Q: What is the starting design, and how does it sit on its target? The target comes from a Sulfurimonadaceae methyl-accepting chemotaxis protein, and the design is a 63-residue minibinder.

Target: MRDTRFVELNGTINTAVEKIDTVAAKERHLADNLHILVGNARETKEILVTIGDIAEQTNLLALNAAIEAARAGEHGRGFAVVADEVRKLAERTQKSLAESSATINILIQAISDNSETLNQNMQEMTSLTQYVGNLDTQMHELIQTMDAMS

Starting binder: MLKELQKEFEEAFKEGIELFEKAIKSGDPEDSEELGKRAIEILELPLEVYYPEILKEFIKSIL

Predicted complex (target, then binder):
């Protein structure tokens, strides 16, 4: 009767350890995925910054084109239309990049928040491992105490 | 992948900008207009093809 209850308790402790190991393995996998995601997001953001600098440069060239078109007077009217189209292209690019950049910044922040939560969960798994270890020790001490009384 | 798409974007943009600079420096308004129209066609390629592809590659990295 007493031996049966200790066998069940030991089985329960072993099951708890297995569950802790399973969750810890899942959390490591998630950590690896978050690392990849933040790297890809930062690389994409760097590309968007470069394209933004290029769009600004294009806008300045469109201003220069408008000046040259004006210097040509009536004969420069076709080039003036071209200059306006390049300006609009640069402005559409800048607007689109701002929207994409804002979305990527939100994603980077979400990944950072998830990483912090994951860190907290991993600390909790360490605490659970210690707690189960303490239970195992207390069980063996109880067994020793009971044997010494007999 | 993202770096290859970025390289293609920058190369197409460089080509279009060089052509647009020639249009500005031409001194002949009709030549300026013709070169400028060709520059616009080249510059639209990165925005209508390469920029959406960069975003598609980023979305794939999320999934």
């Amino acid at each position: 009767m007493r031996d049966t209850r200790f066998v069940e308790l030991n089985g329960t402790i072993n099951t708890a350890v297995e569950k802790i190991d399973t969750v810890a393995a899942k959390e490591r996998h998630l950590a690896d995925n978050l690392h990849i995601l933040v790297g890809n997001a930062r690389e994409t953001k760097e590309i968007l910054v470069t394209i933004g600098d290029i769009a600004e440069q294009t806008n300045l060239l469109a201003l220069n084109a408008a000046i040259e078109a004006a210097r040509a007077g009536e004969h420069g009217r076709g080039f003036a239309v071209v200059a306006d189209e390049v300006r609009k292209l640069a402005e559409r690019t800048q607007k689109s990049l701002a929207e994409s950049s804002a979305t990527i910044n939100i994603l980077i922040q979400a990944i950072s928040d998830n990483s912090e939560t994951l860190n907290q969960n991993m600390q909790e798994m360490t605490s659970l491992t210690q707690y189960v270890g303490n239970l195992d020790t207390q069980m063996h001490e109880l067994i020793q105490t009971m044997d010494a009384m007999s | 992948m993202l770096k290859e798409l970025q390289k293609e974007f920058e190369e197409a943009f460089k080509e279009g900008i060089e052509l647009f600079e020639k249009a500005i420096k031409s001194g002949d308004p009709e030549d300026s207009e013709e070169l400028g129209k060709r520059a616009i066609e080249i510059l639209e390629l990165p925005l209508e093809v390469y920029y959406p592809e960069i975003l598609k590659e980023f979305i794939k990295s999320i999934l």

A: All structures and binding outcomes here are computed predictions, not experimental measurements. The binder lays two helices along a helical, largely nonpolar face of the target. The first runs from the target's Ile47 to Leu61 and Phe79. The second returns past the target's Val86 and Leu89 toward Ile104 and Leu107.

Q: The first round edits the binder's phenylalanine 20 to leucine. This first-helix ring touches the target's Leu61, Ala62, Ala65, Phe79 and Val86. Is binding lost?

A: No, it's predicted to be preserved. Leucine keeps the target's Leu61 and Val86, apparently enough nonpolar contact. The starting design remains the current lead.

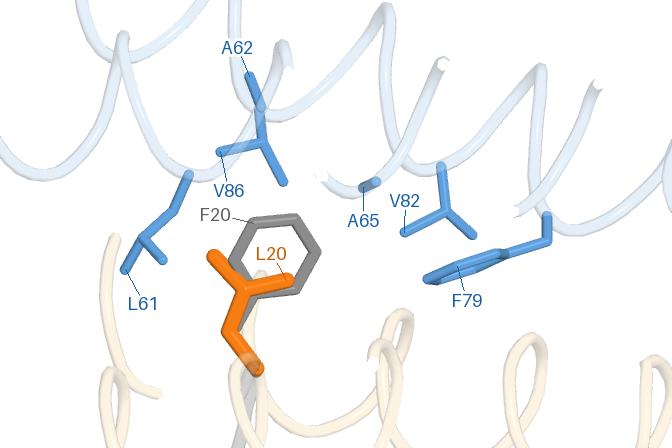
Phenylalanine 20 to leucine near the target's Leu61, Phe79 and Val86, with the old side chain gray, the new one orange and target residues blue. The close-ups each come from a single predicted structure, whose polar contacts are dashed; the description keeps to bonds found in a majority of the models.

Q: Next is glutamate 10 to lysine, where the first helix grazes the target's Thr50 and Ile54. Is binding gained or reduced?

A: Neither; the prediction is essentially unchanged. Lysine only brushes the target's Thr50, so charge probably matters little here. The edit is dropped.

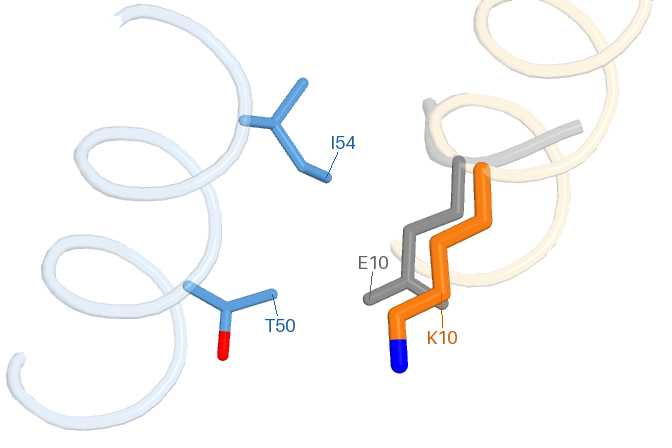
Glutamate 10 to lysine, beside the target's Thr50 and Ile54.

Q: The second helix's Leu43 rests against the target's Leu89. Does leucine 43 to phenylalanine help or hurt?

A: It's predicted to help. The ring keeps the target's Leu89 and reaches Thr58, which the binder's Ile17 lets go. It likely fills more of the space between the target's helices. This becomes the current lead.

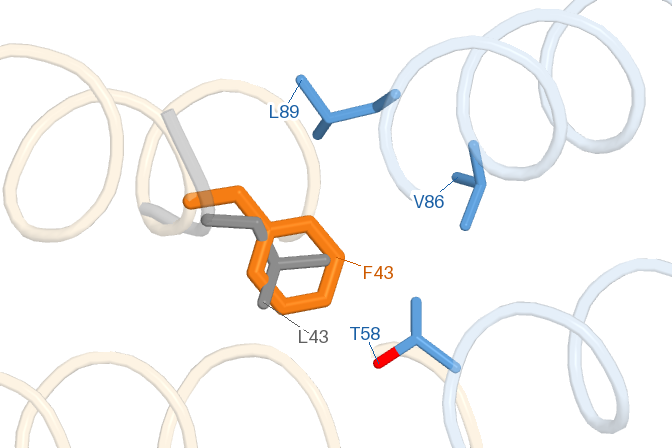
Leucine 43 to phenylalanine, with the target's Thr58, Val86 and Leu89.

Q: Late in the second helix, Phe58 meets the target's Asn40, Ala41, Thr44, Ile104 and Leu107. After phenylalanine 58 to leucine, how well does the binder bind?

A: Less well than before, the model predicts. Leucine retains only the target's Thr44 and seems too small to span the patch. Phe58 stays.

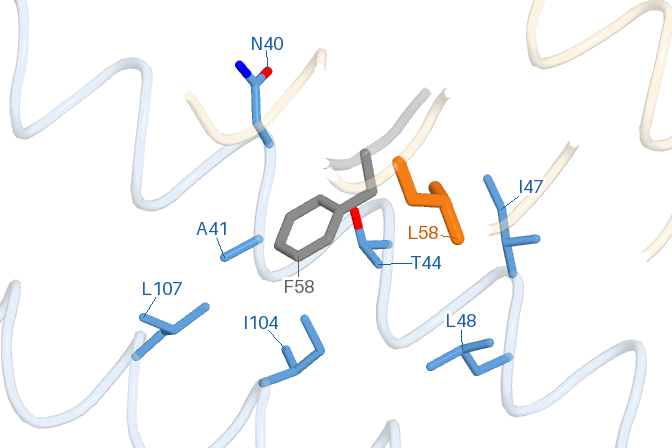
Phenylalanine 58 to leucine, with the target's Thr44, Ile104 and Leu107.

Q: Now come glutamate 33 to glutamine, isoleucine 40 to leucine and leucine 47 to glutamate. The old residues touch, respectively, the target's Gly78; Val82, Glu85 and Val86; and Leu89 and Thr93. Which direction does affinity move?

A: Downward, in the prediction. Gln33 keeps its contact, Leu40 loses the target's Val82, and Glu47 trades its nonpolar contacts for a salt bridge with the target's Arg92. That may be a poor exchange, though no edit is isolated. None is kept.

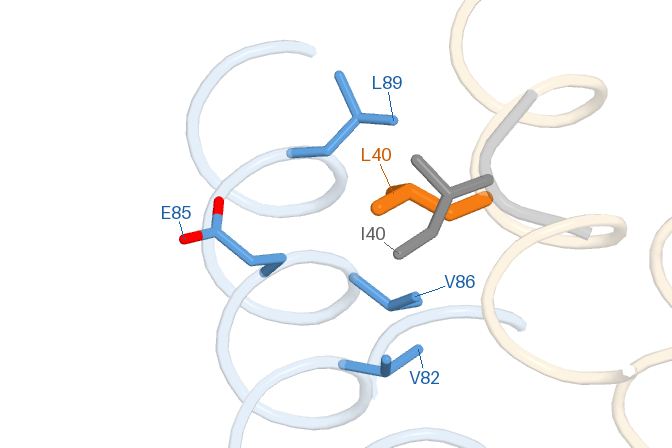
Isoleucine 40 to leucine, with the target's Val82, Glu85 and Val86.

Q: Take phenylalanine 13 to methionine, glutamate 21 to lysine and proline 29 to aspartate. Phe13 touches the target's Ile54 and Thr58, Glu21 its Leu61, and Pro29 its Ala72 and His75. Do these push affinity up or down?

A: Neither direction, the model suggests. Met13 and Lys21 keep the same partners. Asp29 exchanges the target's Ala72 for Gly76 and hydrogen-bonds to the backbone of Gly78 and Phe79, with no evident net benefit. The current lead stands.

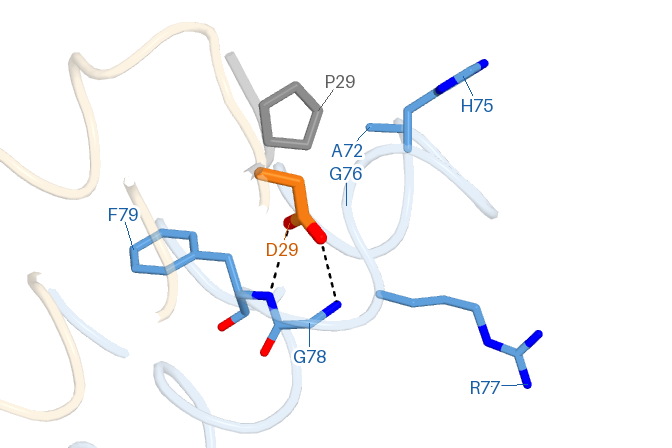
Proline 29 to aspartate, with the target's His75, Gly78 and Phe79.

Q: The first helix's Ala23 lies against the target's Phe79. Is binding lost with alanine 23 to lysine?

A: Yes, predicted binding declines sharply, and the model cannot place the binder reliably. A long, charged side chain probably doesn't fit where a methyl group met the ring. Ala23 stays.

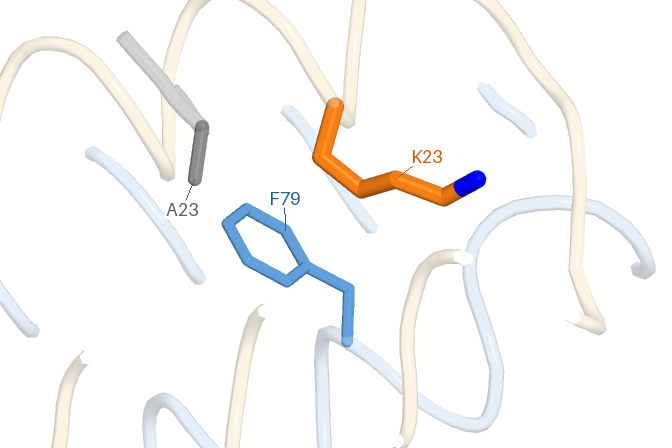
Alanine 23 to lysine, beside the target's Phe79.

Q: Pro29, early in the second helix, touches the target's Ala72 and His75. Is binding gained or reduced with proline 29 to asparagine?

A: Greatly reduced, by prediction, so proline stays. Asparagine loses the target's Ala72 but hydrogen-bonds to the backbone of His75. The similarly sized aspartate was tolerated alongside other edits and also lost that contact, so the contacts don't readily explain this drop.

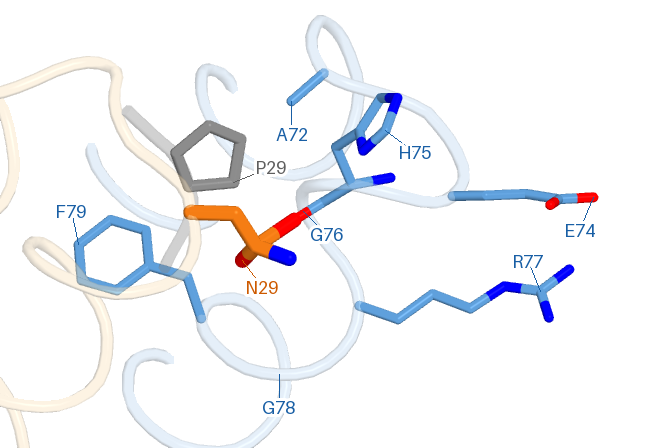
Proline 29 to asparagine, with the target's Ala72 and His75.

Q: Consider phenylalanine 13 to methionine, isoleucine 24 to methionine and leucine 47 to phenylalanine. Phe13 touches the target's Ile54 and Thr58, Ile24 its Leu61 and Ala65, and Leu47 its Leu89 and Thr93. Do they help or hurt?

A: They help, the model predicts. Met13 holds the same partners, Met24 adds the target's Asn64 and Phe79, and Phe47 adds its Thr58 and Ala90. The binder's Phe43 shifts from the target's Leu89 to Val86. Longer or bulkier nonpolar side chains plausibly fill the interface better, but no single edit can be credited. All three join the current lead.

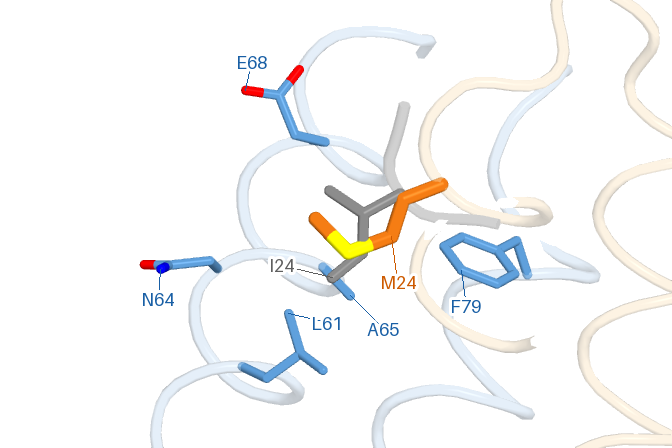
Isoleucine 24 to methionine, with the target's Leu61, Asn64, Ala65 and Phe79.

Q: Next are lysine 3 to arginine, glutamine 6 to glutamate and phenylalanine 58 to leucine. Lys3 touches the target's Glu43, Gln6 its Ile47, and Phe58 its Ala41, Thr44, Ile104 and Leu107. How well does this binder bind?

A: Probably less well than the current lead, going by the prediction. Arg3 forms a salt bridge with the target's Glu43 and Glu6 keeps its partner, but Leu58 reaches only the target's Thr44 and Leu48. Leu58 was unfavorable alone, making it the likely cause. All are dropped.

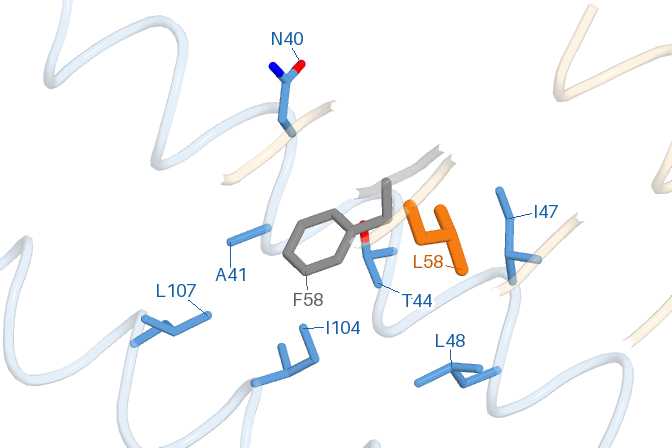
Phenylalanine 58 to leucine, with the target's Thr44, Leu48, Ile104 and Leu107.

Q: Another round combines glutamate 10 to asparagine, glycine 36 to isoleucine and phenylalanine 58 to serine. Glu10 grazes the target's Thr50 and Ile54, Gly36 grazes its Phe79 and Val82, and Phe58 covers the patch around its Ile104. Which way does affinity move?

A: Steeply downward in the model, with no dependable placement of the binder. Serine may leave the patch bare, and isoleucine may crowd a spot that held no side chain. The effects can't be separated, and nothing is kept.

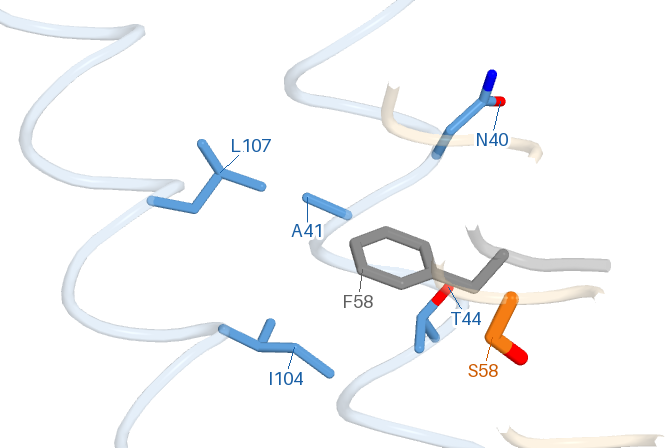
Phenylalanine 58 to serine, with the target's Ala41, Thr44, Ile104 and Leu107.

Q: Gln6 lies against the target's Ile47. What's your view on whether glutamine 6 to glutamate, alone, pushes affinity up or down?

A: Neither, it seems from the prediction. The similarly shaped glutamate keeps that contact, suggesting it wasn't behind the earlier decline. Gln6 stays.

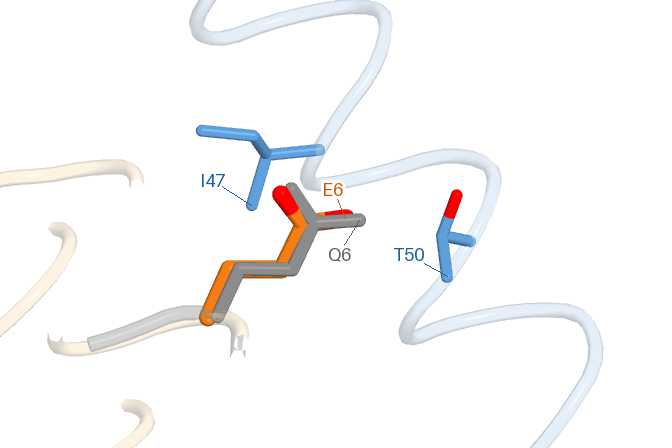
Glutamine 6 to glutamate, beside the target's Ile47 and Thr50.

Q: Then come phenylalanine 43 to threonine, phenylalanine 47 to leucine and phenylalanine 58 to tyrosine. Phe43 touches the target's Thr58 and Val86, Phe47 its Thr58, Leu89, Ala90 and Thr93, and Phe58 the Ile104 patch. Is binding lost?

A: Yes, predicted binding falls heavily. Thr43 merely skims the target's Leu89, Leu47 gives up its Thr58 and Ala90, and Tyr58 retains only its Thr44. Thinner packing at all three sites probably contributes. The current lead is unchanged.

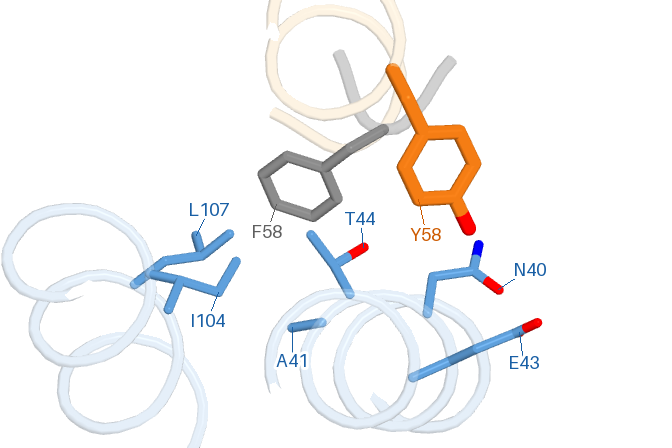
Phenylalanine 58 to tyrosine, with the target's Thr44, Ile104 and Leu107.

Q: What about phenylalanine 9 to isoleucine, alanine 23 to proline and phenylalanine 58 to tyrosine? Phe9 touches the target's Ile51 and Ile54, Ala23 its Phe79, and Phe58 the Ile104 patch. Is binding gained or reduced?

A: Sharply reduced in the prediction, which yields no trustworthy arrangement. Proline may distort the first helix, isoleucine offers less surface, and tyrosine brings a hydroxyl to a mostly nonpolar patch. Any could be responsible, and none is carried forward.

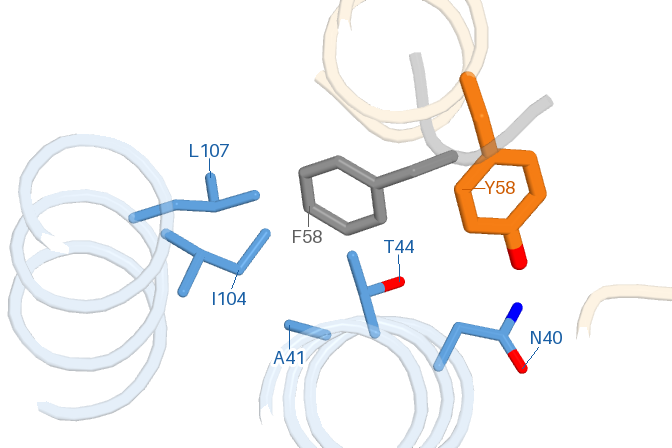
Phenylalanine 58 to tyrosine, with the target's Ala41, Thr44 and Leu107.

Q: Now take leucine 2 to isoleucine, glutamate 33 to glutamine and phenylalanine 58 to histidine. Leu2 grazes the target's Thr44 and Ile47, Glu33 touches its Gly78, and Phe58 covers the Ile104 patch. Do these help or hurt?

A: They're predicted to hurt badly. Ile2 still skims the target's Ile47 and Gln33 keeps its partner. His58 hydrogen-bonds to the target's Thr44 and touches Ile47, but leaves Ala41, Ile104 and Leu107. The polar ring is the likeliest cause, though it isn't isolated. All are dropped.

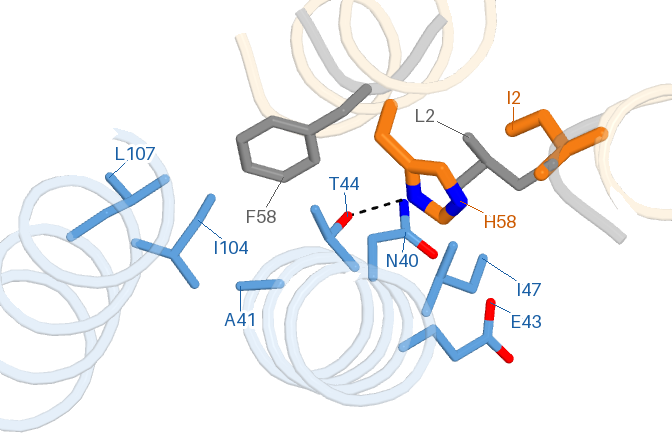
Phenylalanine 58 to histidine and leucine 2 to isoleucine, with the target's Thr44, Ile47 and Ile104.

Q: Phe20 sits among the target's Leu61, Ala62, Ala65, Phe79, Ala83 and Val86. After phenylalanine 20 to serine, how well does the binder bind?

A: Far less well, the model expects. Serine retains only the target's Leu61, and the binder's Glu21, Met24 and Phe43 also lose contacts. Since leucine was tolerated, this pocket seems to need nonpolar bulk more than a ring. Phe20 stays.

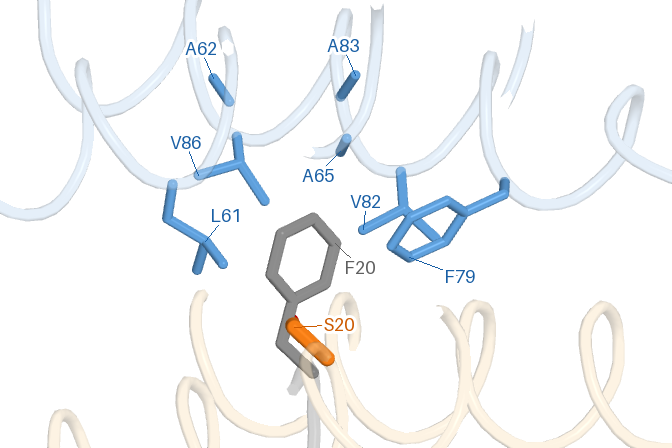
Phenylalanine 20 to serine, with the target's Leu61, Phe79 and Val86.

Q: Consider lysine 3 to leucine, isoleucine 17 to methionine and methionine 24 to threonine. Lys3 touches the target's Glu43, Ile17 its Leu61, and Met24 its Leu61, Asn64, Ala65 and Phe79. Which direction does affinity move?

A: Nowhere; predicted affinity stays about level. Leu3 hardly reaches the target's Glu43, Met17 adds its Gln57, and Thr24 swaps its Leu61 and Asn64 for Glu68. These positions may be forgiving, or the effects may cancel. The current lead stands.

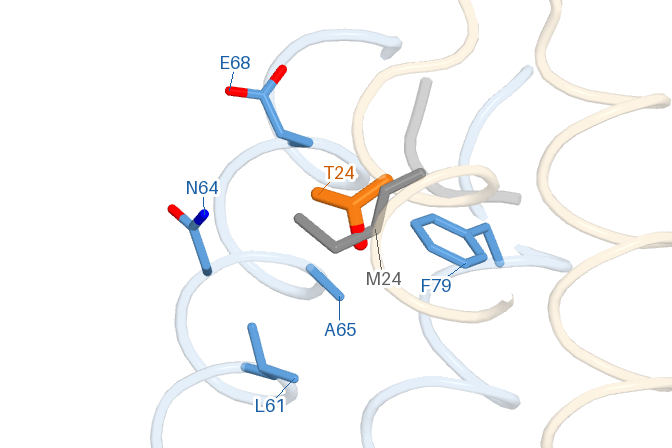
Methionine 24 to threonine, with the target's Ala65, Glu68 and Phe79.

Q: Which design is best overall?

A: The one carrying leucine 43 to phenylalanine, phenylalanine 13 to methionine, isoleucine 24 to methionine and leucine 47 to phenylalanine. It is predicted to bind far better than the start, with a confidently modelled interface.

Final binder: MLKELQKEFEEAMKEGIELFEKAMKSGDPEDSEELGKRAIEIFELPFEVYYPEILKEFIKSIL

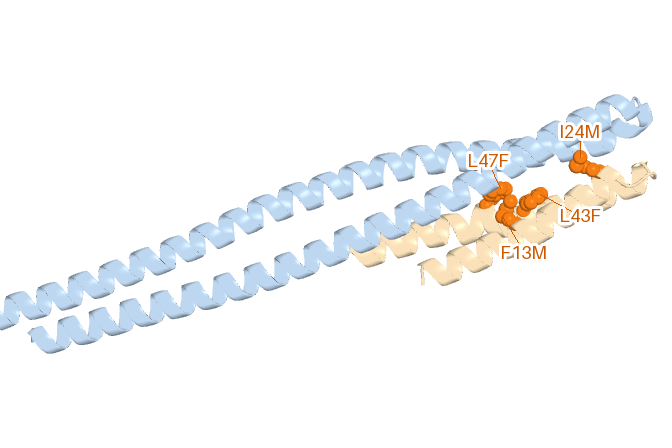
The final complex, with the target pale blue, the binder pale orange and side chains that differ from the start as orange spheres.

Q: What does this target want from a binder?

A: The predictions favor nonpolar side chains filling the space between its helices. That means a large hydrophobic residue at binder position 20, against the target's Leu61 and Val86, and phenylalanine at 58, over its Ile104 and Leu107. Phenylalanine is favored at 43, reaching the target's Thr58, and at 47, though there it was introduced only with other edits. The binder's Tyr51, never edited, hydrogen-bonds to the target's Ser96.

The predictions also favor keeping the binder's small Ala23 against the target's Phe79, while binder positions 6 and 10 tolerate a change of charge. They argue against serine at 20, lysine at 23, asparagine at 29 and smaller or more polar residues at 58. Designs that gave up nonpolar packing while gaining a salt bridge or hydrogen bond were not predicted to improve.